# Reshaping a nanobody against a GYD domain-containing protein

A tryptophan on a β-strand, next to a glutamate and close to the face of a helix, was the landmark of this site on the target, a GYD domain-containing protein from an unclassified Burkholderia. The binder was a 126-residue nanobody (VHH). All structures here, and all calls on whether binding rose, fell or held, came from computation rather than measurement.

Target sequence: MPTFVRLTRLSPDAVKTPEKLAELEHRAVHRLQKTCGQIEWLHNFALMGRYHYLDIFTAPDLDTAFRISAGMRTLGHASVEVFPALEWKAFKALVASID

Starting nanobody: EVQLVESGGGLVQAGDSLRLSCTASGRTSSAFVMAWFRQAPGKEREFVSVINRNNGRTDYADSVRGRFSISADSAKNTVYLQMNSLKPEDTAVYYCAVARIWQRYLIREPDFYLHWGQGTQVTVSS

Numbering runs sequentially along each chain and follows no antibody scheme. In the starting model, the backbone of binder R100 and W102, in CDR3, paired with the target strand at I39 and W41, the landmark tryptophan. Binder I101 sat between that strand and the helix, while L106, F112 and L114 covered the target helix from V29 to K34. From CDR2, N52, N55 and R57 converged on target E40.

Each variant was made from the best design so far, called the parent, and compared with it.

## CDR3 along the target strand

The R57Y+R100N+F112Y variant was predicted to be a weaker binder than the parent. In the parent, R57 formed a salt bridge with target E40, R100 reached the backbone of target C36, and F112 rested on target V29 and Q33. The variant could not be placed reliably, so its contacts were unknown. Removing the charge beside E40 was one plausible cost.

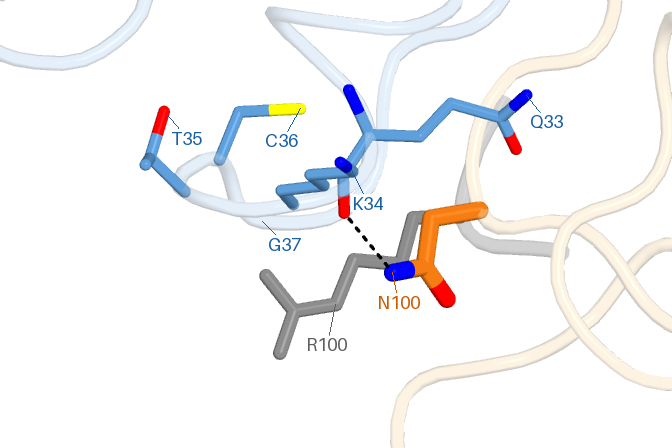
R100N near target Q33, C36 and G37, with the old side chain in gray, the new one in orange and target residues in blue. Only one of the repeated predictions is pictured each time, with dashes for its possible hydrogen bonds; only those that persist from model to model count as bonds in the text.

As for R100N+Q103N+Y105R, it was modelled to bind far more loosely. Binder Q103 had touched target W41 and hydrogen-bonded to N44, whereas binder Y105 had no steady partner. Asparagine may have been too short at 100 or 103, but no trustworthy complex emerged to support that idea.

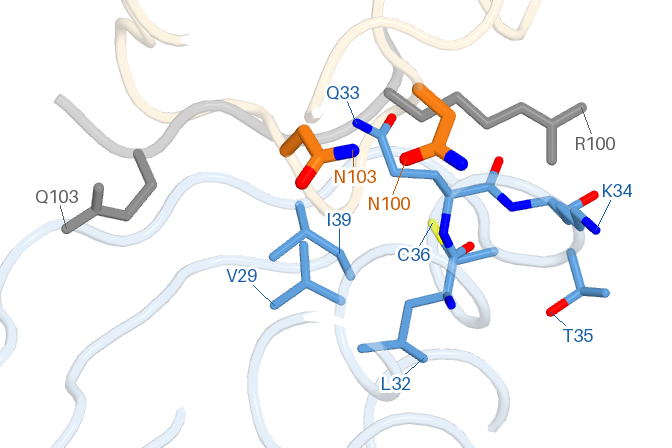
R100N and Q103N laid onto the parent's pose, near target V29, Q33, C36 and I39.

The binder with I101A+F112Y+L114V was a much weaker predicted hit. I101 had nestled among target L32, Q33, C36 and I39, and F112 and L114 had lain along the helix. Alanine and valine removed nonpolar bulk, and tyrosine added a hydroxyl. Poorer packing was a reasonable guess, although the binding mode was left uncertain.

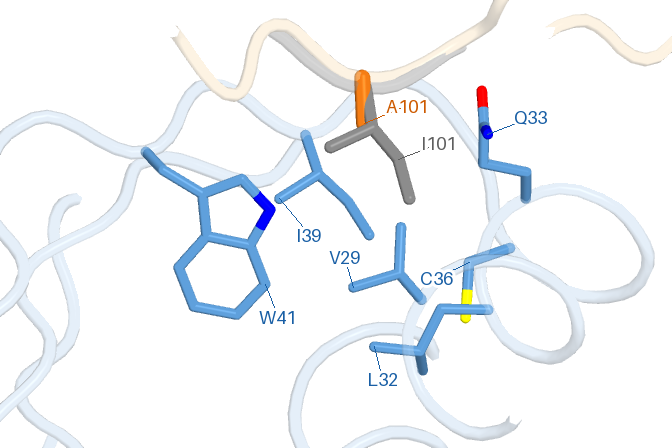
I101A among target L32, Q33, C36, I39 and W41.

W102F+Q103F+L114D, when placed in the parent, shifted computed binding sharply for the worse. Binder W102 had lain against target E40, binder Q103 had bonded to target N44, and binder L114 had covered target H30, Q33 and K34. The changes shrank a ring, removed an amide and put a charge on a packing surface. Without a dependable model, none could be singled out.

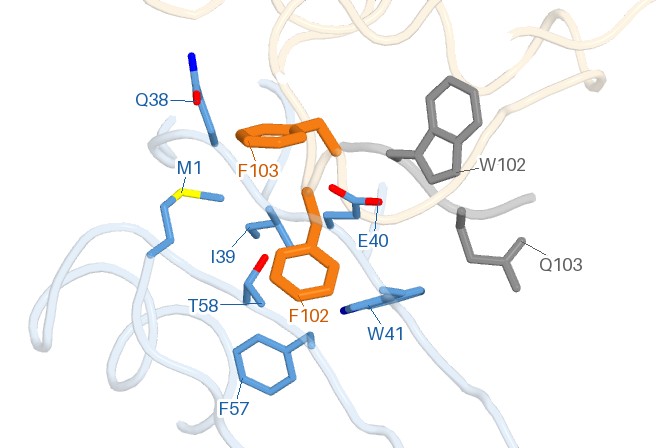
W102F and Q103F laid onto the parent's pose, beside target I39, E40 and W41.

For R57K+R100Q+I101F, predicted affinity went up, and this variant became the parent. K57 kept the salt bridge to target E40 and also packed against it. Q100 gave up arginine's contacts with target C36 but retained the backbone bonds to Q33 and I39. F101 touched everything isoleucine had, reached target W41 as well, and added a backbone hydrogen bond to Q33.

The larger ring probably filled the space between helix and strand more completely, though the gain belonged to all three changes together. It came despite the loss of packing between binder S30 and target G37, and between binder Q103 and target N44.

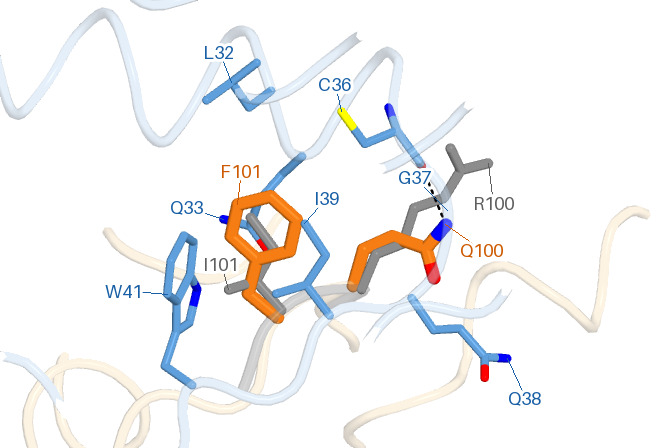
I101F and R100Q with target L32, Q33, C36, I39 and W41.

The Q100W+Q103L+D111N variant was predicted to be a stronger binder than the parent and was carried forward. W100 preserved the backbone bonds and settled against target G37, where the absence of a side chain can let a flat ring approach closely. L103 traded the hydrogen bond to target N44 for contact with V29, while still touching W41. N111 leaned on target H26, whereas aspartate had only grazed H30.

Other binder residues adjusted too. Y105 now bonded to target E25 and touched N44, and S30 gained a backbone bond to target Q38, although K57 lost its packing on target E40. Broader coverage of the site may have explained the gain.

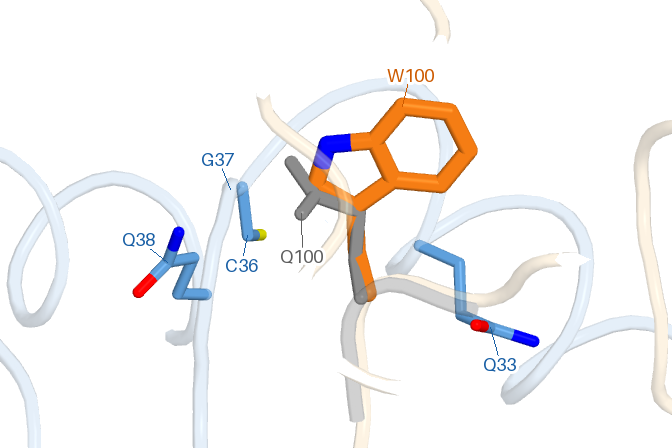
Q100W beside target Q33, C36, G37 and Q38.

With W100R+W102F+Y105N, the nanobody was expected to bind much more loosely. The three aromatic residues had covered target G37, E40 and the E25/N44 pair, respectively. Removing two rings and shrinking the third probably sacrificed too much surface, but the variant found no convincing position on the target.

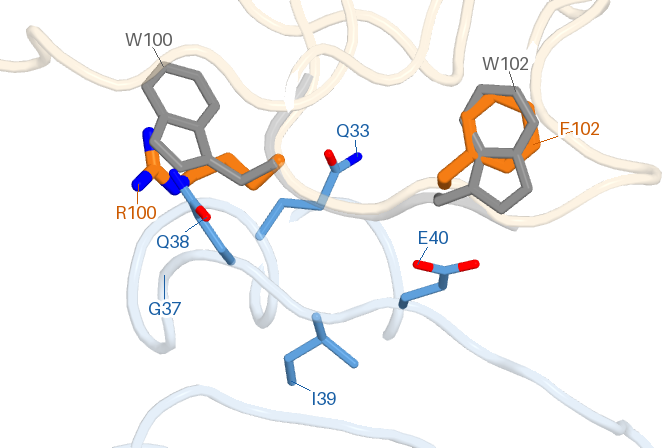
W100R and W102F laid onto the parent's pose, near target G37, I39 and E40.

The binder with W102R alone came out as a far weaker hit in the predictions. Arginine might look like a natural partner for target E40, and it could in principle make the same backbone bonds to I39 and W41. Yet no reliable complex formed in the model. The inference was that the broad indole, lying on E40, helped hold the loop in register with the strand.

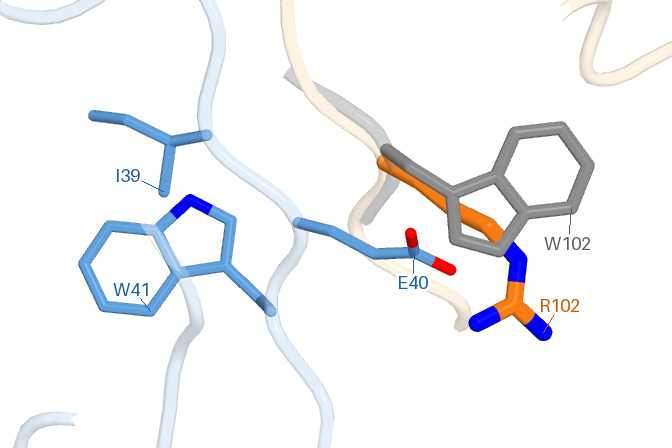
W102R next to target I39, E40 and W41.

## The groove between strand and helix

Putting W100N+F101V+Y105R into the parent caused a large unfavorable shift in predicted binding. N100 kept the backbone bonds and added a hydrogen bond to the backbone of target Q33, but left G37 uncovered. V101 touched only target Q33 and I39, losing L32, C36 and W41. R105 made a salt bridge with target E25 in place of tyrosine's hydrogen bond and packing. Contacts with target H26 and K34 also disappeared elsewhere. The new polar interactions apparently could not repay the lost packing.

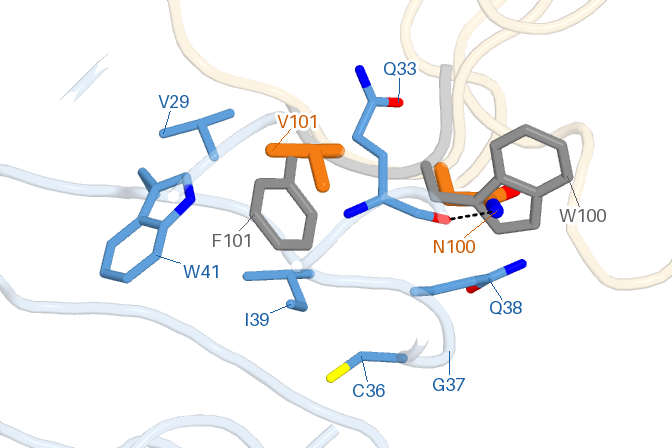
F101V and W100N with target Q33, C36, G37, I39 and W41.

Computed affinity for S30F+N111Q+F112W was sharply down. Binder S30, in CDR1, had bonded through its backbone to target Q38, while binder N111 and F112 had met the target helix at H26, V29 and Q33. Every replacement was larger, so crowding was possible, but the model was too uncertain to show it.

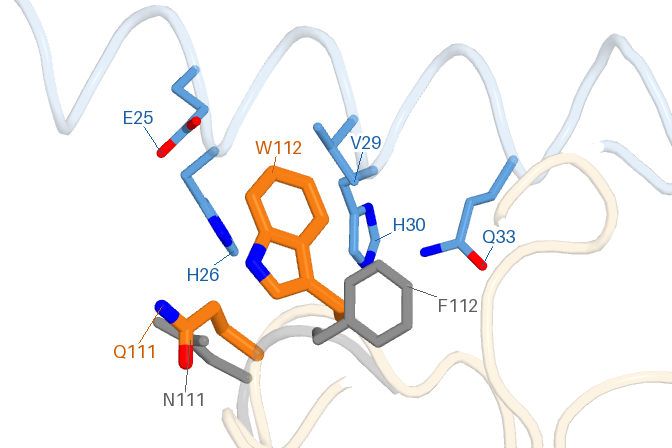
F112W and N111Q laid onto the parent's pose, along target H26, V29, H30 and Q33.

The F32Y+F101I+N111Q variant was modelled as a far weaker binder than the parent. Binder Y32, in CDR1, gained a hydrogen bond to the backbone of target I39 but left E40. Q111 swapped packing on target H26 for a backbone bond to H30. Going back to isoleucine at 101 gave up target C36, W41 and the backbone bond to Q33. Binder N52 also lost its bond to target E40, and binder W100 came off target G37. New hydrogen bonds again seemed a poor exchange for a well-filled groove.

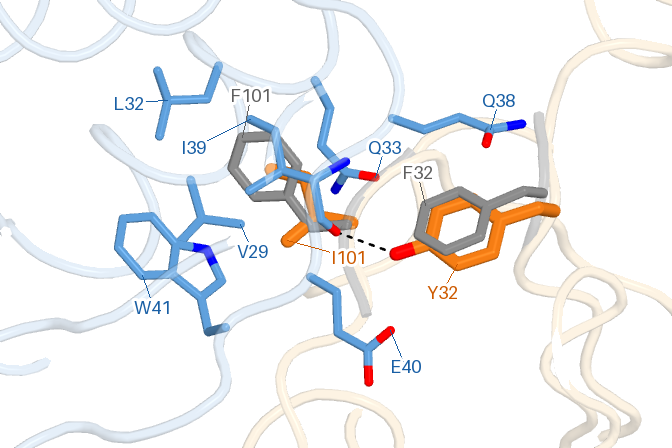
F101I and F32Y with target L32, Q33, Q38, I39, E40 and W41.

As for W100Y+F101Y+L103S, the prediction was much looser binding. The changes reduced the ring over target G37, added a hydroxyl to the ring in the largely nonpolar groove, and removed the leucine that had touched target V29 and W41. Burying a hydroxyl without a partner is costly, but with no credible placement for the variant, that explanation stayed a guess.

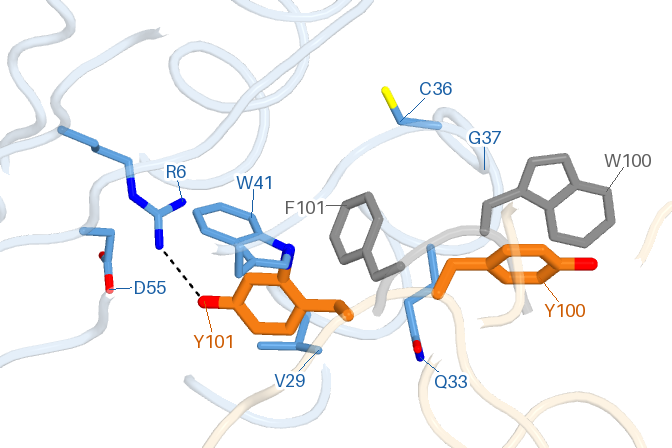
F101Y and W100Y with target V29, Q33, C36, G37 and W41.

## The helix face and the edges of the site

The binder with W100R+L103Y+N111D was a comparable predicted hit to the parent, which stayed in place. R100 replaced packing on target G37 with hydrogen bonds to the backbone of Q33, K34 and C36, at the end of the helix. Y103 kept leucine's contacts and added packing and a hydrogen bond at target E25. D111 only brushed target H26 and H30. Meanwhile binder Y105 lost its bond to target E25, and binder L114 left target K34. Gains and losses appeared to cancel.

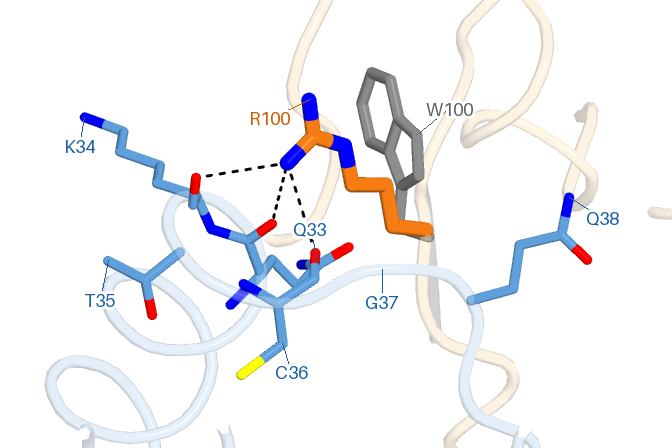
W100R beside target Q33, K34, C36 and G37.

F32L+N52Y+L114H, introduced into the parent, moved modelled binding far in the unfavorable direction. Binder F32 had covered target Q38 through E40, binder N52 had bonded to target E40, and binder L114 had rested on the helix. All three CDRs were altered at once and no clear binding mode remained, so the cause could not be located.

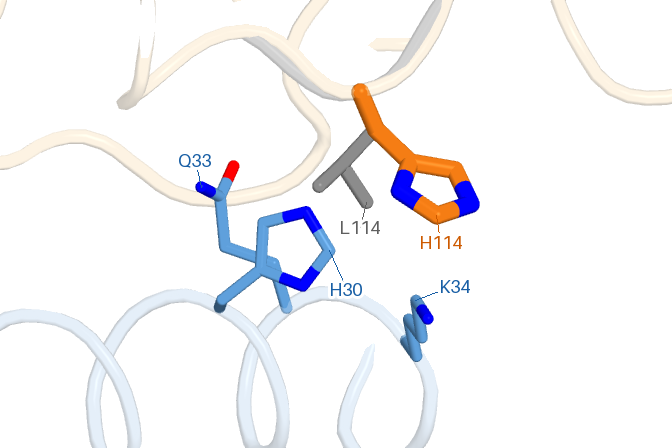
L114H laid onto the parent's pose, near target H30, Q33 and K34.

For L103Y alone, predicted affinity rose, and the variant became the parent. The tyrosine kept leucine's contacts with target V29 and W41, packed against E25 and hydrogen-bonded to it. Binder Y105 gave up its own bond to that glutamate, while binder L106 gained contact with it.

Tyrosine seemed to suit this mixed patch, offering a ring to the nonpolar part and a hydroxyl to the carboxylate. The result also suggested that W100R and N111D, taken together, had masked this benefit earlier.

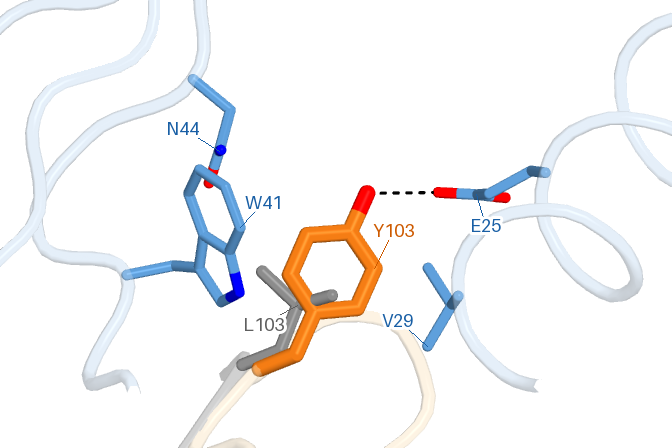
L103Y with target E25, V29, W41 and N44.

The W100S+Y103M+F112T variant was computed to be a much weaker binder than the parent. S100 and T112 retained their backbone bonds but lost the ring contacts with target G37 and with V29 and Q33, respectively. M103 touched target W41 and N44, leaving E25 and V29. Even the unchanged binder F101 lost target C36 and its bond to Q33. Backbone bonding evidently needed side-chain packing around it.

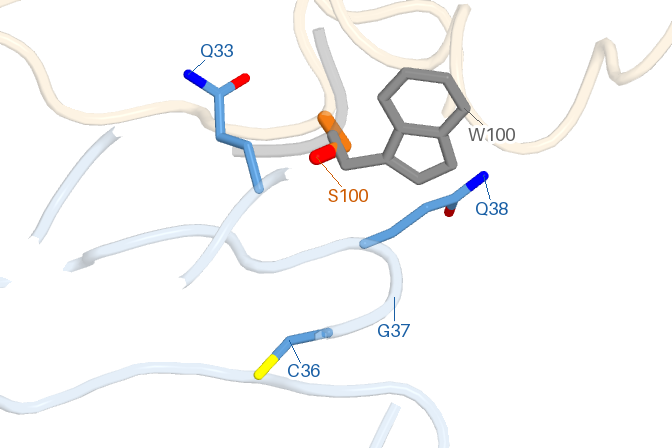
W100S beside target Q33, C36, G37 and Q38.

With W100Y+L106V+L114I, the nanobody was predicted to hold the target far more loosely. Y100 lay on target Q33 instead of G37. V106 kept only target H26, losing E25 and V29, and I114 exchanged target K34 for H30. Binder F32 also slipped off target E40. The changes looked conservative, but reach and branching may have mattered as much as hydrophobicity.

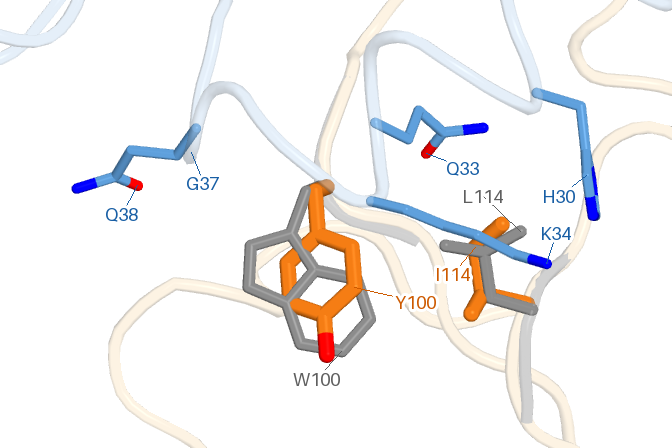
W100Y and L114I with target H30, Q33, K34 and G37.

F101L, placed in the parent by itself, shifted expected binding strongly for the worse. Leucine kept target Q33, I39 and W41 and picked up V29, but it no longer reached L32 or C36. The neighboring binder W100 also lost target G37. This single change suggested that the phenyl ring both spanned the groove and helped seat its neighbor.

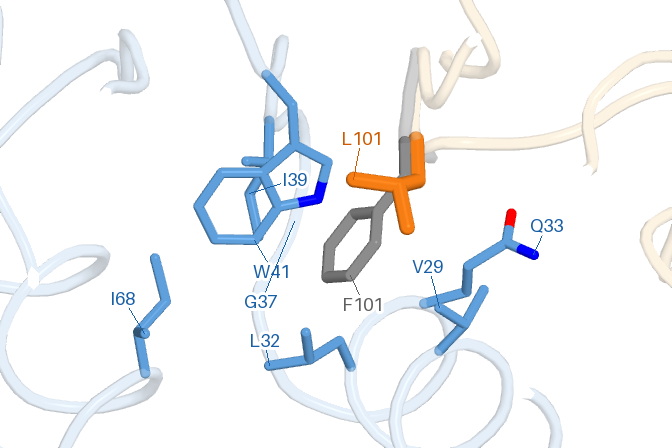
F101L among target V29, L32, Q33, I39, W41 and I68.

## The whole interface

The best design overall was the L103Y variant, which differed from the start by R57K+R100W+I101F+Q103Y+D111N. It had a confidently modelled interface and was predicted to bind far better than the starting nanobody.

Final sequence: EVQLVESGGGLVQAGDSLRLSCTASGRTSSAFVMAWFRQAPGKEREFVSVINRNNGKTDYADSVRGRFSISADSAKNTVYLQMNSLKPEDTAVYYCAVAWFWYRYLIREPNFYLHWGQGTQVTVSS

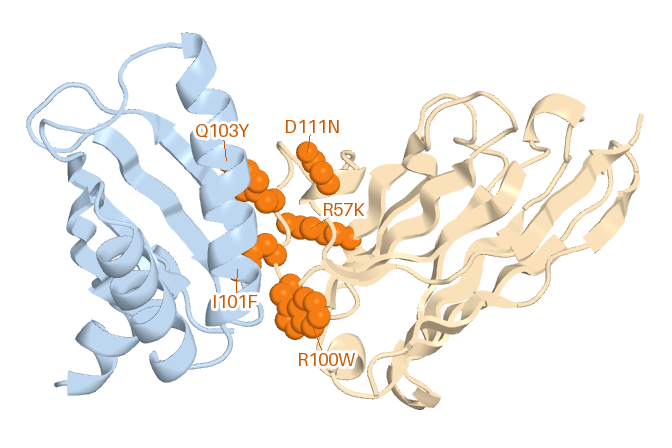
The final complex, with the target in pale blue, the binder in pale orange and side chains that differ from the start as orange spheres.

The predictions favored a CDR3 that paired its backbone with target I39 and W41 and carried aromatic side chains from 100 to 103. Single changes gave the clearest evidence, preferring phenylalanine to leucine at 101 in the groove, tryptophan to arginine at 102 over target E40, and tyrosine to leucine at 103 beside target E25. Tryptophan at 100, over target G37, was supported only in combinations, as were lysine at 57 and asparagine at 111.

Around that core, the favored designs kept binder F32 on the strand, binder L106, F112 and L114 on the helix, and two asparagines plus a positive charge from CDR2 at target E40. The predictions argued against shrinking the core side chains, exchanging their packing for extra polar contacts, or assuming that one hydrophobic residue could stand in for another.